The starting design was an antibody Fv that sat against a loop and neighbouring strands of a putative bacterial protease, with both of its chains contributing to the interface.

Target sequence, possibly a single domain of the protein: MDKQTEGTVVSVKKQWWLKVNTKMLRMGPLDGTTFPHIAKVKYSVDGTEYSKLVWINAGHPVPKVGDTVHVRYRSDKPKKAKVL

Starting design: VH: QVQLVQSGAEVKKPGASVKVSCKAFGYTDPIYAIHWVRQAPGQGLEWVGWIIMQVPMIRYAQKFQGRVTMTRDTSISTAYMELSRLRSDDTAVYYCARRDEEELSVIDSWGQGTMVTVSS VL: DIQMTQSPSSVSASVGDRVTIACQASQYIDDLVNWYQQRPGKAPQLLIYKASTLYSGVPSRFSGSGSGTDFTLTINSLQPEDFATYYCQQDYSLSVTFGGGTKLEIK

Predicted complex (target, then binder):
């Protein structure tokens, strides 16, 4: 069954090669540009550490290293997880 | 150290399809993006497209739109590129290349290349 | 698509020479240019990223500069192993493009 725990953001990597322009009228080459990010989250289940990568769409809030997040995982396969 | 190992050389007739594989070794998970780049004999590098292994995102070069399909099987760390309706000018070495997962997100690892020969 | 125009298409030089290779983008691309070396029969290898930053393990005789539309790769004091083809590549667009290449030949 699904269980929850707390995870910690241990890295956040900006995907600067995947620019998304969110403005309709541009005032310069990078005006209105946003980027997706990939965060790595570590969490523990019964003393064993696991990690999960999280895709963050361009324009969405980007977590900081050290932030606490909630992780839902399968009790029979803790590596099968989703960051909430 | 990531190594990319590609499937072997292929000889095809015009109108056929080819599917090239690219398996990553020395790094089990995750792989962020695999690029496919080809090089016709004596010519420069031509980008075909990219696929992100962990997220369902794909981009094809406009020239190949409608003829190329990129897929992946993350359980065996393998990316695939299939090119259909082959023409003689598709004869090239096809490389796969990985963007590293470090903060810089640059293309730093290349496969050995797969020669695809289309002869009529 | 963003076009990357490389010049010269080939250059003949001697060991110890200094060589400069140019790359011009068809539009503003900030500093998002990478440089690759390709030896005959081999896959390309990354030399420089973000216009001027040397990739790990690359000899310091290689340097890059530029921003906006005009970029250069400079090789100081050529070595025998530097005779190869060099490509610039833009990372500004989601659709990647390469320059046409510059073949560096021994004189």
């Amino acid at each position: 069954m699904d269980k929850q725990t707390e995870g910690t953001v241990v890295s956040v990597k900006k995907q600067w090669w995947l620019k998304v322009n969110t403005k309709m009228l541009r005032m310069g080459p990078l005006d209105g540009t946003t980027f997706p990010h990939i965060a790595k989250v570590k969490y523990s289940v019964d003393g064993t550490e696991y990690s999960k990568l999280v895709w963050i769409n361009a324009g969405h809030p980007v977590p900081k290293v050290g932030d606490t997040v909630h992780v839902r995982y399968r009790s029979d396969k803790p590596k099968k997880a989703k960051v909430l | 150290q990531v190594q990319l190992v590609q499937s072997g050389a292929e000889v095809k007739k015009p109108g056929a399809s080819v599917k090239v594989s690219c398996k990553a070794f020395g790094y089990t998970d995750p792989i962020y993006a695999i690029h496919w780049v080809r090089q016709a004999p004596g010519q420069g590098l031509e980008w075909v497209g990219w696929i992100i292994m962990q997220v369902p995102m794909i981009r094809y070069a406009q020239k190949f739109q409608g003829r190329v399909t990129m897929t992946r099987d993350t359980s065996i760390s393998t990316a695939y590129m299939e090119l259909s309706r082959l023409r003689s000018d598709d004869t090239a070495v096809y490389y796969c290349a990985r963007r590293d997962e470090e903060e810089l997100s640059v293309i730093d690892s290349w496969g050995q290349g797969t020669m695809v020969t289309v002869s009529s | 698509d963003i076009q990357m125009t490389q010049s010269p298409s080939s250059v003949s030089a001697s060991v110890g020479d200094r060589v400069t290779i140019a790359c011009q983008a068809s539009q503003y691309i900030d500093d998002l240019v990478n440089w690759y070396q390709q030896r005959p029969g081999k896959a390309p290898q990354l030399l420089i990223y973000k216009a001027s930053t040397l990739y790990s393990g690359v000899p310091s005789r290689f340097s890059g500069s530029g921003s906006g539309t005009d970029f250069t790769l400079t090789i100081n004091s050529l070595q025998p192993e530097d005779f190869a083809t060099y490509y610039c590549q833009q990372d500004y667009s989601l659709s990647v493009t390469f320059g046409g290449g510059t073949k560096l030949e021994i004189k």

All structures were computed, as was each judgement that binding rose, fell or held; nothing was measured. Binder residues carry H: for the heavy chain or L: for the light, and target residues have no prefix. Numbering runs sequentially along each chain and follows no antibody scheme.

In the target loop, Trp16 lay against L:Leu32, L:Lys50 and L:Asp91 and took a backbone hydrogen bond from H:Leu104. Trp17 was met by H:Ala33, H:Trp50, H:Arg99 and H:Ser105, and Leu18 by H:Trp50 and L:Leu94. On the strands, H:Pro30 rested on Leu53, while H:Ile52, H:Val55 and H:Met57 gathered around Trp55.

In the first mutant, H:tryptophan 50 to glutamate and L:aspartate 91 to methionine were predicted, if adopted, to hold the target more weakly. H:Trp50 in CDR-H2 had covered Trp17 and Leu18, and L:Asp91 in CDR-L3 had met Trp16. The mutant could not be placed reliably, so its contacts were unknown. A carboxylate seemed ill suited to the nonpolar patch, but either substitution could have caused the loss.

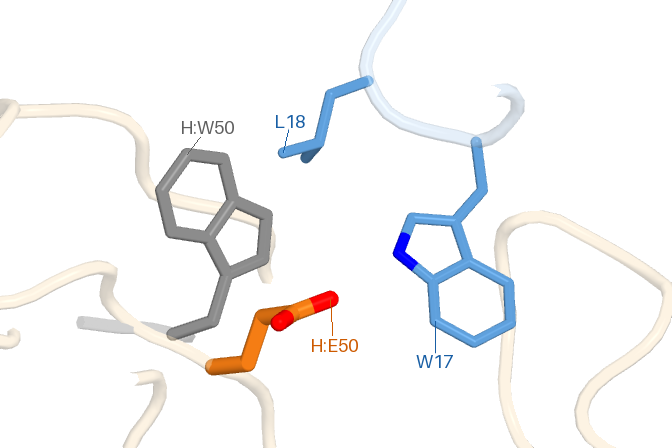
H:tryptophan 50 to glutamate, with the old side chain in gray, the new one in orange, and target Trp17 and Leu18 in blue. Throughout, dashed lines are the polar contacts of just the one model drawn; the description keeps to bonds found in a majority of the models.

The predicted outcome of H:tryptophan 50 to leucine was a loss of binding relative to the start. Leucine kept the position hydrophobic but offered less surface to Trp17 and Leu18. No dependable model of the complex emerged, leaving only the inference that the starting interface relied on the broad indole ring.

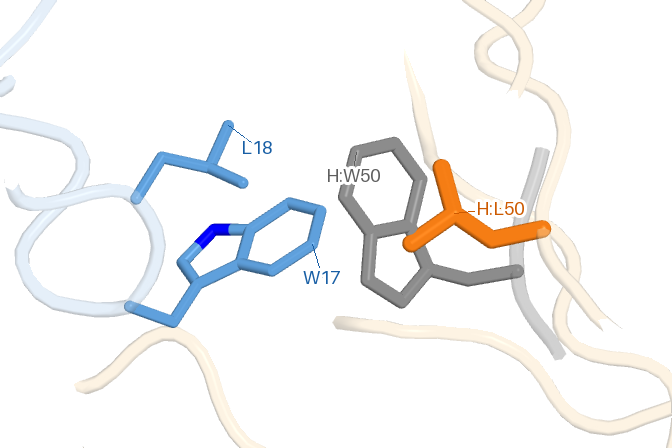
H:tryptophan 50 to leucine, beside target Trp17 and Leu18.

Taken on its own, H:tryptophan 50 to tyrosine appeared to disfavor modelled binding. How this mutant sat was uncertain, but an aromatic ring alone was apparently insufficient to replace tryptophan against Trp17 and Leu18 in this setting. Tyrosine's smaller ring or its hydroxyl may have mattered.

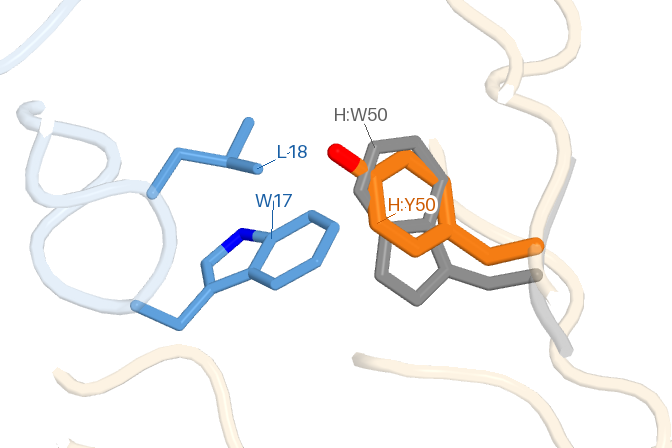
H:tryptophan 50 to tyrosine, with target Trp17 and Leu18.

With H:arginine 99 to glutamate and H:valine 106 to phenylalanine in place, the target was predicted to be engaged worse than by the start, still the best design so far. Both positions lay in CDR-H3, where the arginine had leaned on Trp17 and the valine had grazed Trp16. The pair reversed a charge and added bulk, and the effects could not be separated or traced in a trustworthy structure.

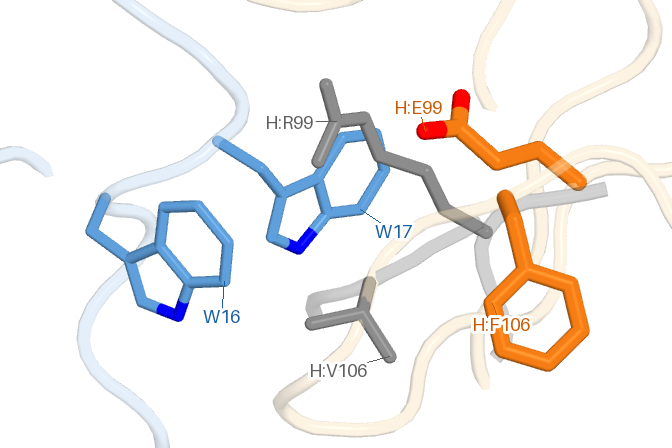
H:arginine 99 to glutamate and H:valine 106 to phenylalanine, near target Trp16 and Trp17.

The binder was next changed by H:glutamate 102 to phenylalanine and L:leucine 94 to alanine. What followed was an enhancement of predicted binding. In CDR-H3, the glutamate had only brushed Lys13, whereas the phenylalanine settled against Lys13, Ile38, Lys40 and Leu53. The aliphatic residues and the hydrocarbon stems of the lysines plausibly made a good seat for a ring. Nearby, H:Glu101 gained a backbone hydrogen bond to Gln15. In CDR-L3, the alanine exchanged packing on Leu18 for light contact with Trp17 and Leu18. Neither substitution was tested alone, and both were carried forward.

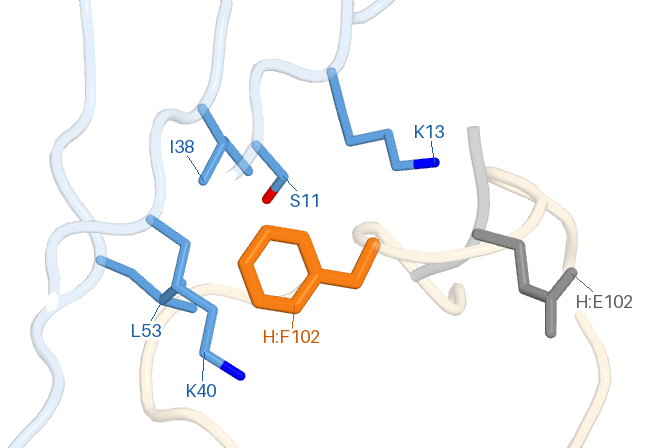
H:glutamate 102 to phenylalanine, among target Ser11, Lys13, Ile38, Lys40 and Leu53.

Had H:arginine 99 to lysine and H:phenylalanine 102 to tyrosine been adopted, the predicted hold on the target would have been weaker than that of the best design so far. The tyrosine kept the ring's packing and added a hydrogen bond to Ser11 and a backbone one to Lys13. The lysine, however, scarcely reached Trp17. H:Met57 gained contact with Leu18, but H:Ala33 left Trp17 and L:Tyr92 lost a backbone hydrogen bond to Lys19. Looser packing around Trp17 may have outweighed the new bonds.

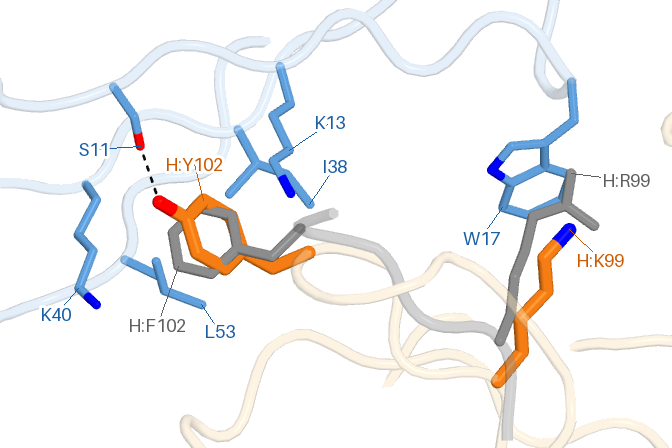
H:arginine 99 to lysine and H:phenylalanine 102 to tyrosine, with target Ser11, Lys13, Trp17, Ile38, Lys40 and Leu53.

The outcome of H:arginine 99 to phenylalanine was a large loss of computed binding, and no credible placement was found. Since the glutamate and lysine mutants had also fared poorly, albeit with other substitutions present, Trp17 may have favored arginine's particular combination of reach, positive charge and a flat end group.

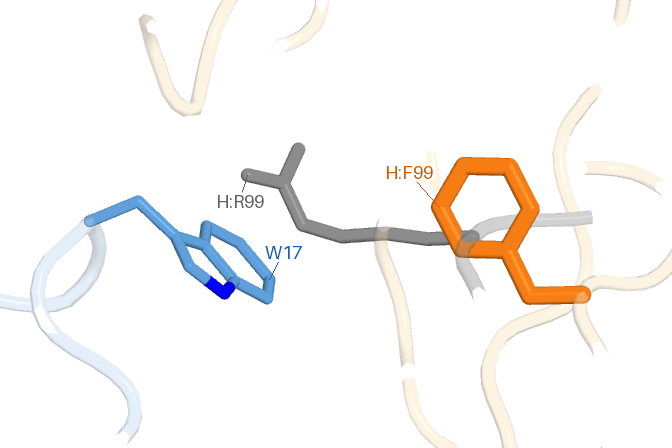
H:arginine 99 to phenylalanine, next to target Trp17.

Taken together, H:valine 55 to methionine and H:phenylalanine 102 to tyrosine appeared to disfavor binding in the prediction. The valine in CDR-H2 had touched Trp55, and the phenylalanine had occupied the patch around Ile38. Both replacements were longer, but the modelled complex was too uncertain to show whether either crowded its site.

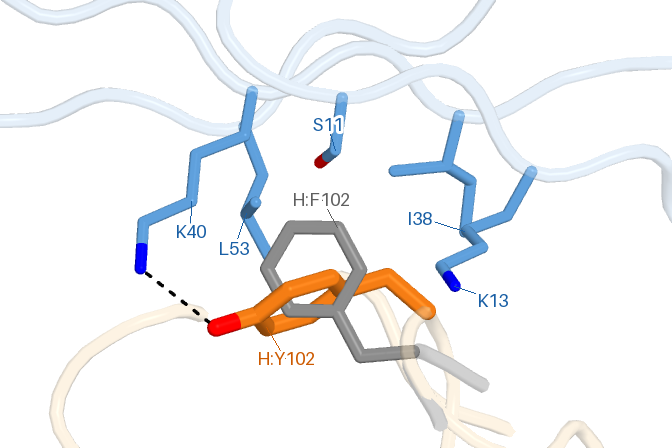
H:phenylalanine 102 to tyrosine, beside target Ser11, Lys13, Ile38, Lys40 and Leu53.

With H:aspartate 29 to methionine in place, the target was expected to be engaged about as well as by the best design so far. The aspartate in CDR-H1 had rested on Leu53, which the methionine only skimmed. The more hydrophobic side chain apparently found no useful extra surface, and it was not kept.

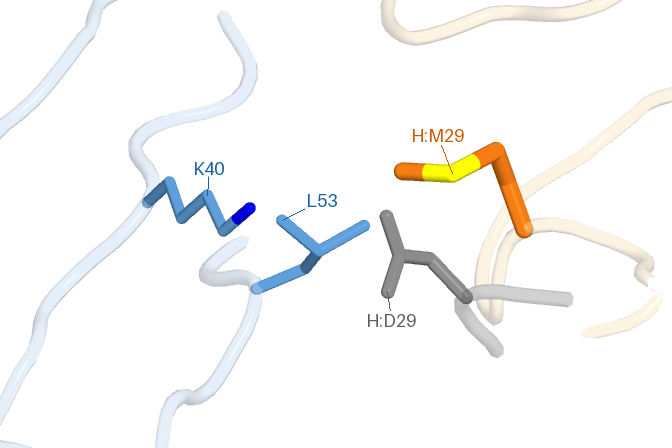
H:aspartate 29 to methionine, near target Lys40 and Leu53.

Another mutant combined H:aspartate 29 to proline with H:isoleucine 52 to valine. What followed for predicted binding was severe impairment. The original residues had contacted Leu53 and Trp55 respectively, and the new contacts could not be established. Proline might have strained CDR-H1, or the shorter valine might have left a gap between CDR-H2 and Trp55.

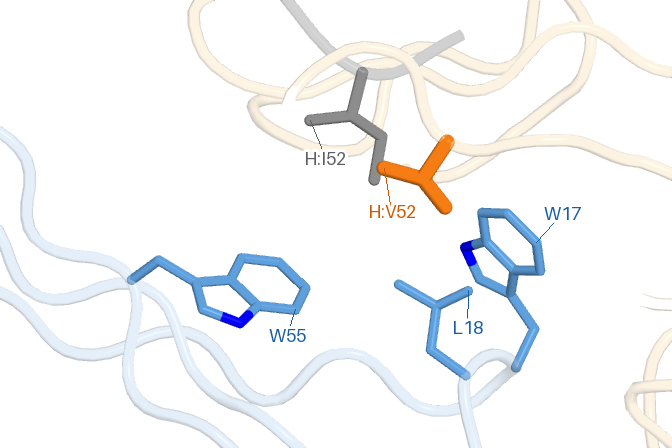
H:isoleucine 52 to valine, with target Trp17, Leu18 and Trp55.

On adopting H:glutamate 101 to leucine and L:leucine 32 to tyrosine, the binder was predicted to hold the target more tightly. H:Leu101 in CDR-H3 preserved the backbone hydrogen bond to Gln15 and added packing against Trp17, although H:Ala33 lost its contact there. L:Tyr32 in CDR-L1 lay against Trp16, as the leucine had. A nonpolar neighbour for Trp17 and an aromatic partner for Trp16 could each have helped. Both substitutions entered the best design so far.

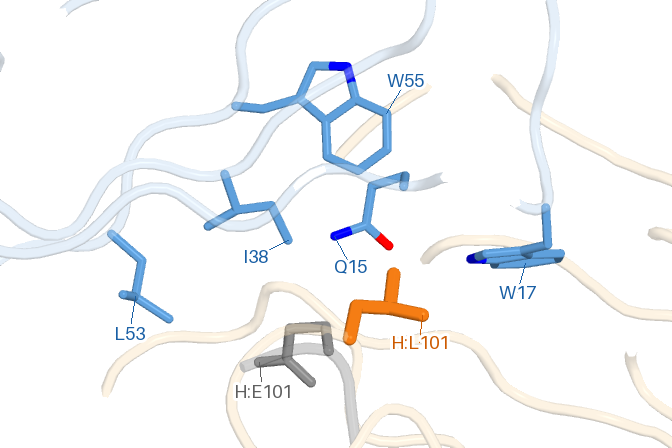
H:glutamate 101 to leucine, among target Gln15, Trp17, Ile38, Leu53 and Trp55.

The computed outcome of H:aspartate 29 to proline with H:valine 55 to serine was a loss of binding. The proline gave up the aspartate's now faint contacts with Lys52 and Leu53. The serine still met Trp55, though with less nonpolar surface to offer. Elsewhere, H:Pro30 gained packing on Leu53, and H:Phe102 and H:Glu103 gained backbone hydrogen bonds to Lys13, so the contacts did not readily explain the decline.

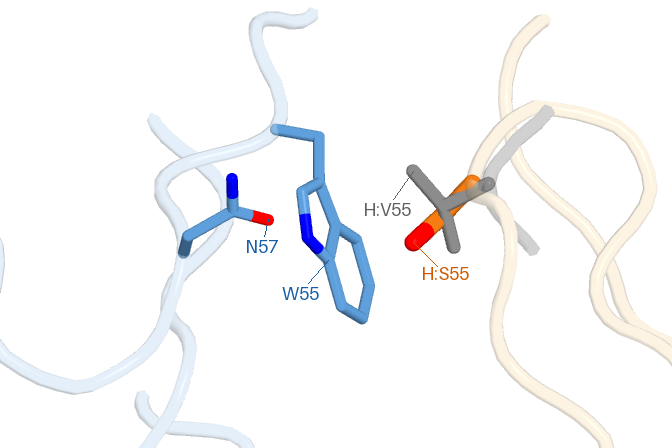
H:valine 55 to serine, near target Trp55 and Asn57.

As a pair, H:leucine 101 to aspartate and H:valine 106 to alanine appeared to disfavor modelled binding. The aspartate retained the backbone bond to Gln15 but no longer packed against Trp17, while neither residue at H:106 made lasting contact with the target. A new salt bridge from H:Glu103 to Lys40 and a backbone hydrogen bond from H:Phe102 to Lys13 did not compensate. This suggested that nonpolar bulk mattered at H:101, though an indirect effect of the alanine remained possible.

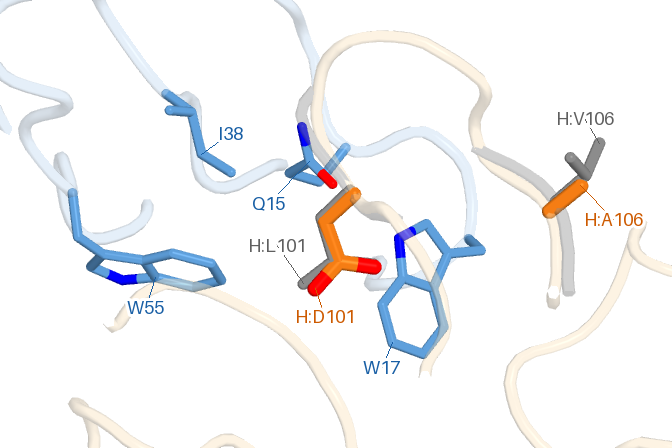
H:leucine 101 to aspartate and H:valine 106 to alanine, with target Gln15, Trp17, Ile38 and Trp55.

With H:tryptophan 50 to leucine and L:aspartate 91 to leucine in place, predicted engagement roughly matched that of the best design so far. H:Leu50 reached Trp17 but not Leu18, and L:Leu91 stayed at the fringe of Trp16 and Trp17, like the aspartate before it. H:Met57 slipped off Trp55, while H:Phe102 gained the backbone bond to Lys13. Leucine at H:50 had hurt the starting design, so either the intervening substitutions or its light-chain partner presumably cushioned it here. The pair was not retained.

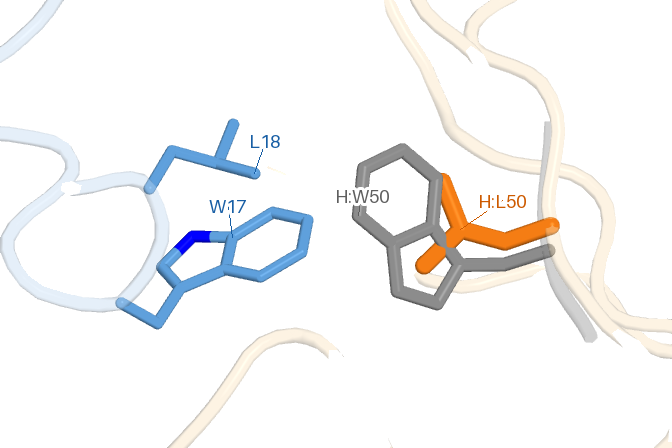
H:tryptophan 50 to leucine, shown with target Trp17 and Leu18.

The binder was then changed by H:serine 105 to asparagine alone. Predicted binding was enhanced. The serine in CDR-H3 had by then been making only marginal contact with Trp17, whereas the asparagine formed a hydrogen bond to Gln15. H:Phe102 also gained its backbone bond to Lys13, but that bond had appeared in mutants that did not improve, so the longer amide's reach to Gln15 was the likelier explanation. The substitution was carried forward.

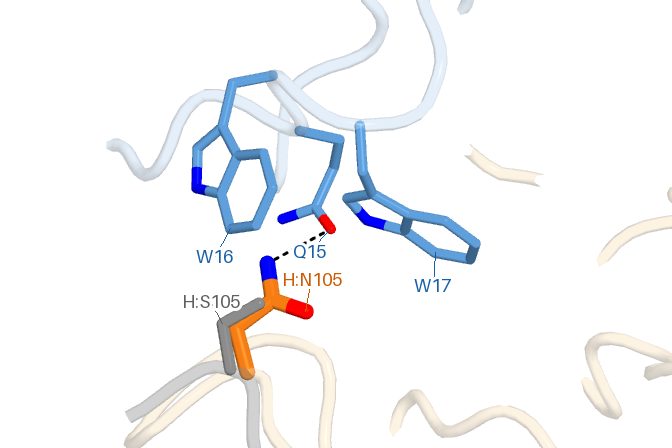
H:serine 105 to asparagine, beside target Gln15, Trp16 and Trp17.

Had H:proline 30 to alanine and L:serine 93 to aspartate been adopted, the target would have been held about equally tightly, by prediction. Before and after, H:30 in CDR-H1 merely brushed Leu53, and L:93 in CDR-L3 did the same to Trp17. H:Asn105 picked up packing on Trp16 as L:Ala94 lost it on Trp17. Both substituted positions seemed peripheral, and the best design so far stood.

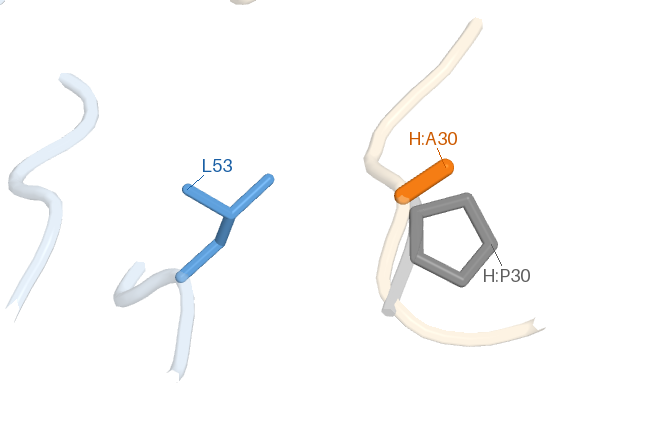
H:proline 30 to alanine, next to target Leu53.

The expected outcome of H:phenylalanine 102 to tyrosine with L:alanine 94 to isoleucine was a loss of binding. The tyrosine again hydrogen-bonded to Ser11 and kept the ring's other contacts. The isoleucine reached Leu18 but gave up the alanine's packing on Trp17 and its backbone-to-backbone hydrogen bond with that residue. A small side chain at L:94 may have let the main chains approach, although the tyrosine could also have contributed to the loss.

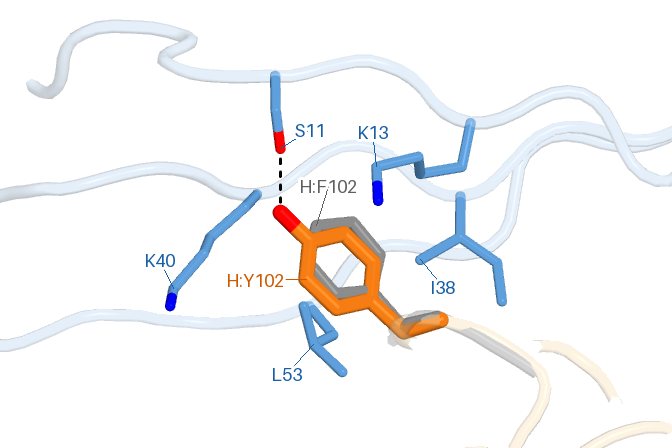
H:phenylalanine 102 to tyrosine, among target Ser11, Lys13, Ile38, Lys40 and Leu53.

The best design overall carried H:glutamate 101 to leucine, H:glutamate 102 to phenylalanine, H:serine 105 to asparagine, L:leucine 32 to tyrosine and L:leucine 94 to alanine. Its predicted binding was far better than that of the start, and its interface was modelled with confidence.

Final design: VH: QVQLVQSGAEVKKPGASVKVSCKAFGYTDPIYAIHWVRQAPGQGLEWVGWIIMQVPMIRYAQKFQGRVTMTRDTSISTAYMELSRLRSDDTAVYYCARRDLFELNVIDSWGQGTMVTVSS VL: DIQMTQSPSSVSASVGDRVTIACQASQYIDDYVNWYQQRPGKAPQLLIYKASTLYSGVPSRFSGSGSGTDFTLTINSLQPEDFATYYCQQDYSASVTFGGGTKLEIK

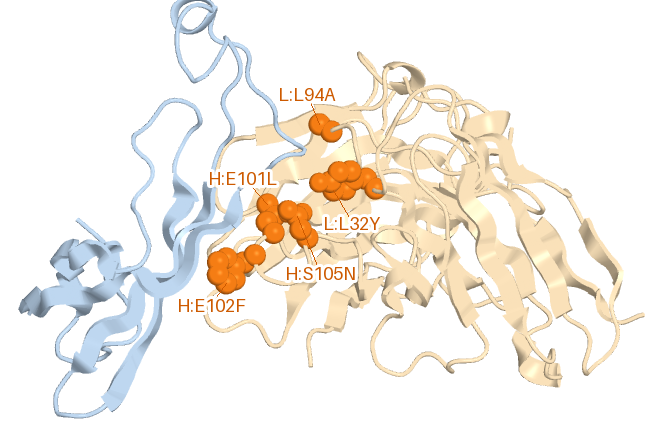
The whole final complex, with the target in pale blue, the binder in pale orange, and side chains that differ from the start as orange spheres.

The predictions favored a binder that enclosed the target's loop tryptophans while covering the adjacent strands. Around Trp17, they favored arginine at H:99, a nonpolar residue such as leucine at H:101, and tryptophan at H:50, where leucine was tolerated only in a later double mutant. A small residue at L:94, an aromatic one at L:32 against Trp16, and an amide at H:105 bonding to Gln15 completed the hold on the loop. On the strands, the preferred design placed phenylalanine at H:102 among Lys13, Ile38, Lys40 and Leu53, with hydrophobic H:Ile31, H:Ile52, H:Val55 and H:Met57 around Trp55. Of the retained substitutions, only the asparagine was assessed alone.

The predictions argued against replacing H:Arg99 and against acidic residues at H:50, H:101 or H:102, even with target lysines nearby. Tyrosine at H:102, proline at H:29, isoleucine at L:94 and the substitutions at H:52 and H:55 were also disfavored, though only ever in pairs. Added hydrogen bonds were not enough to improve predicted binding where packing on Trp17 had been given up.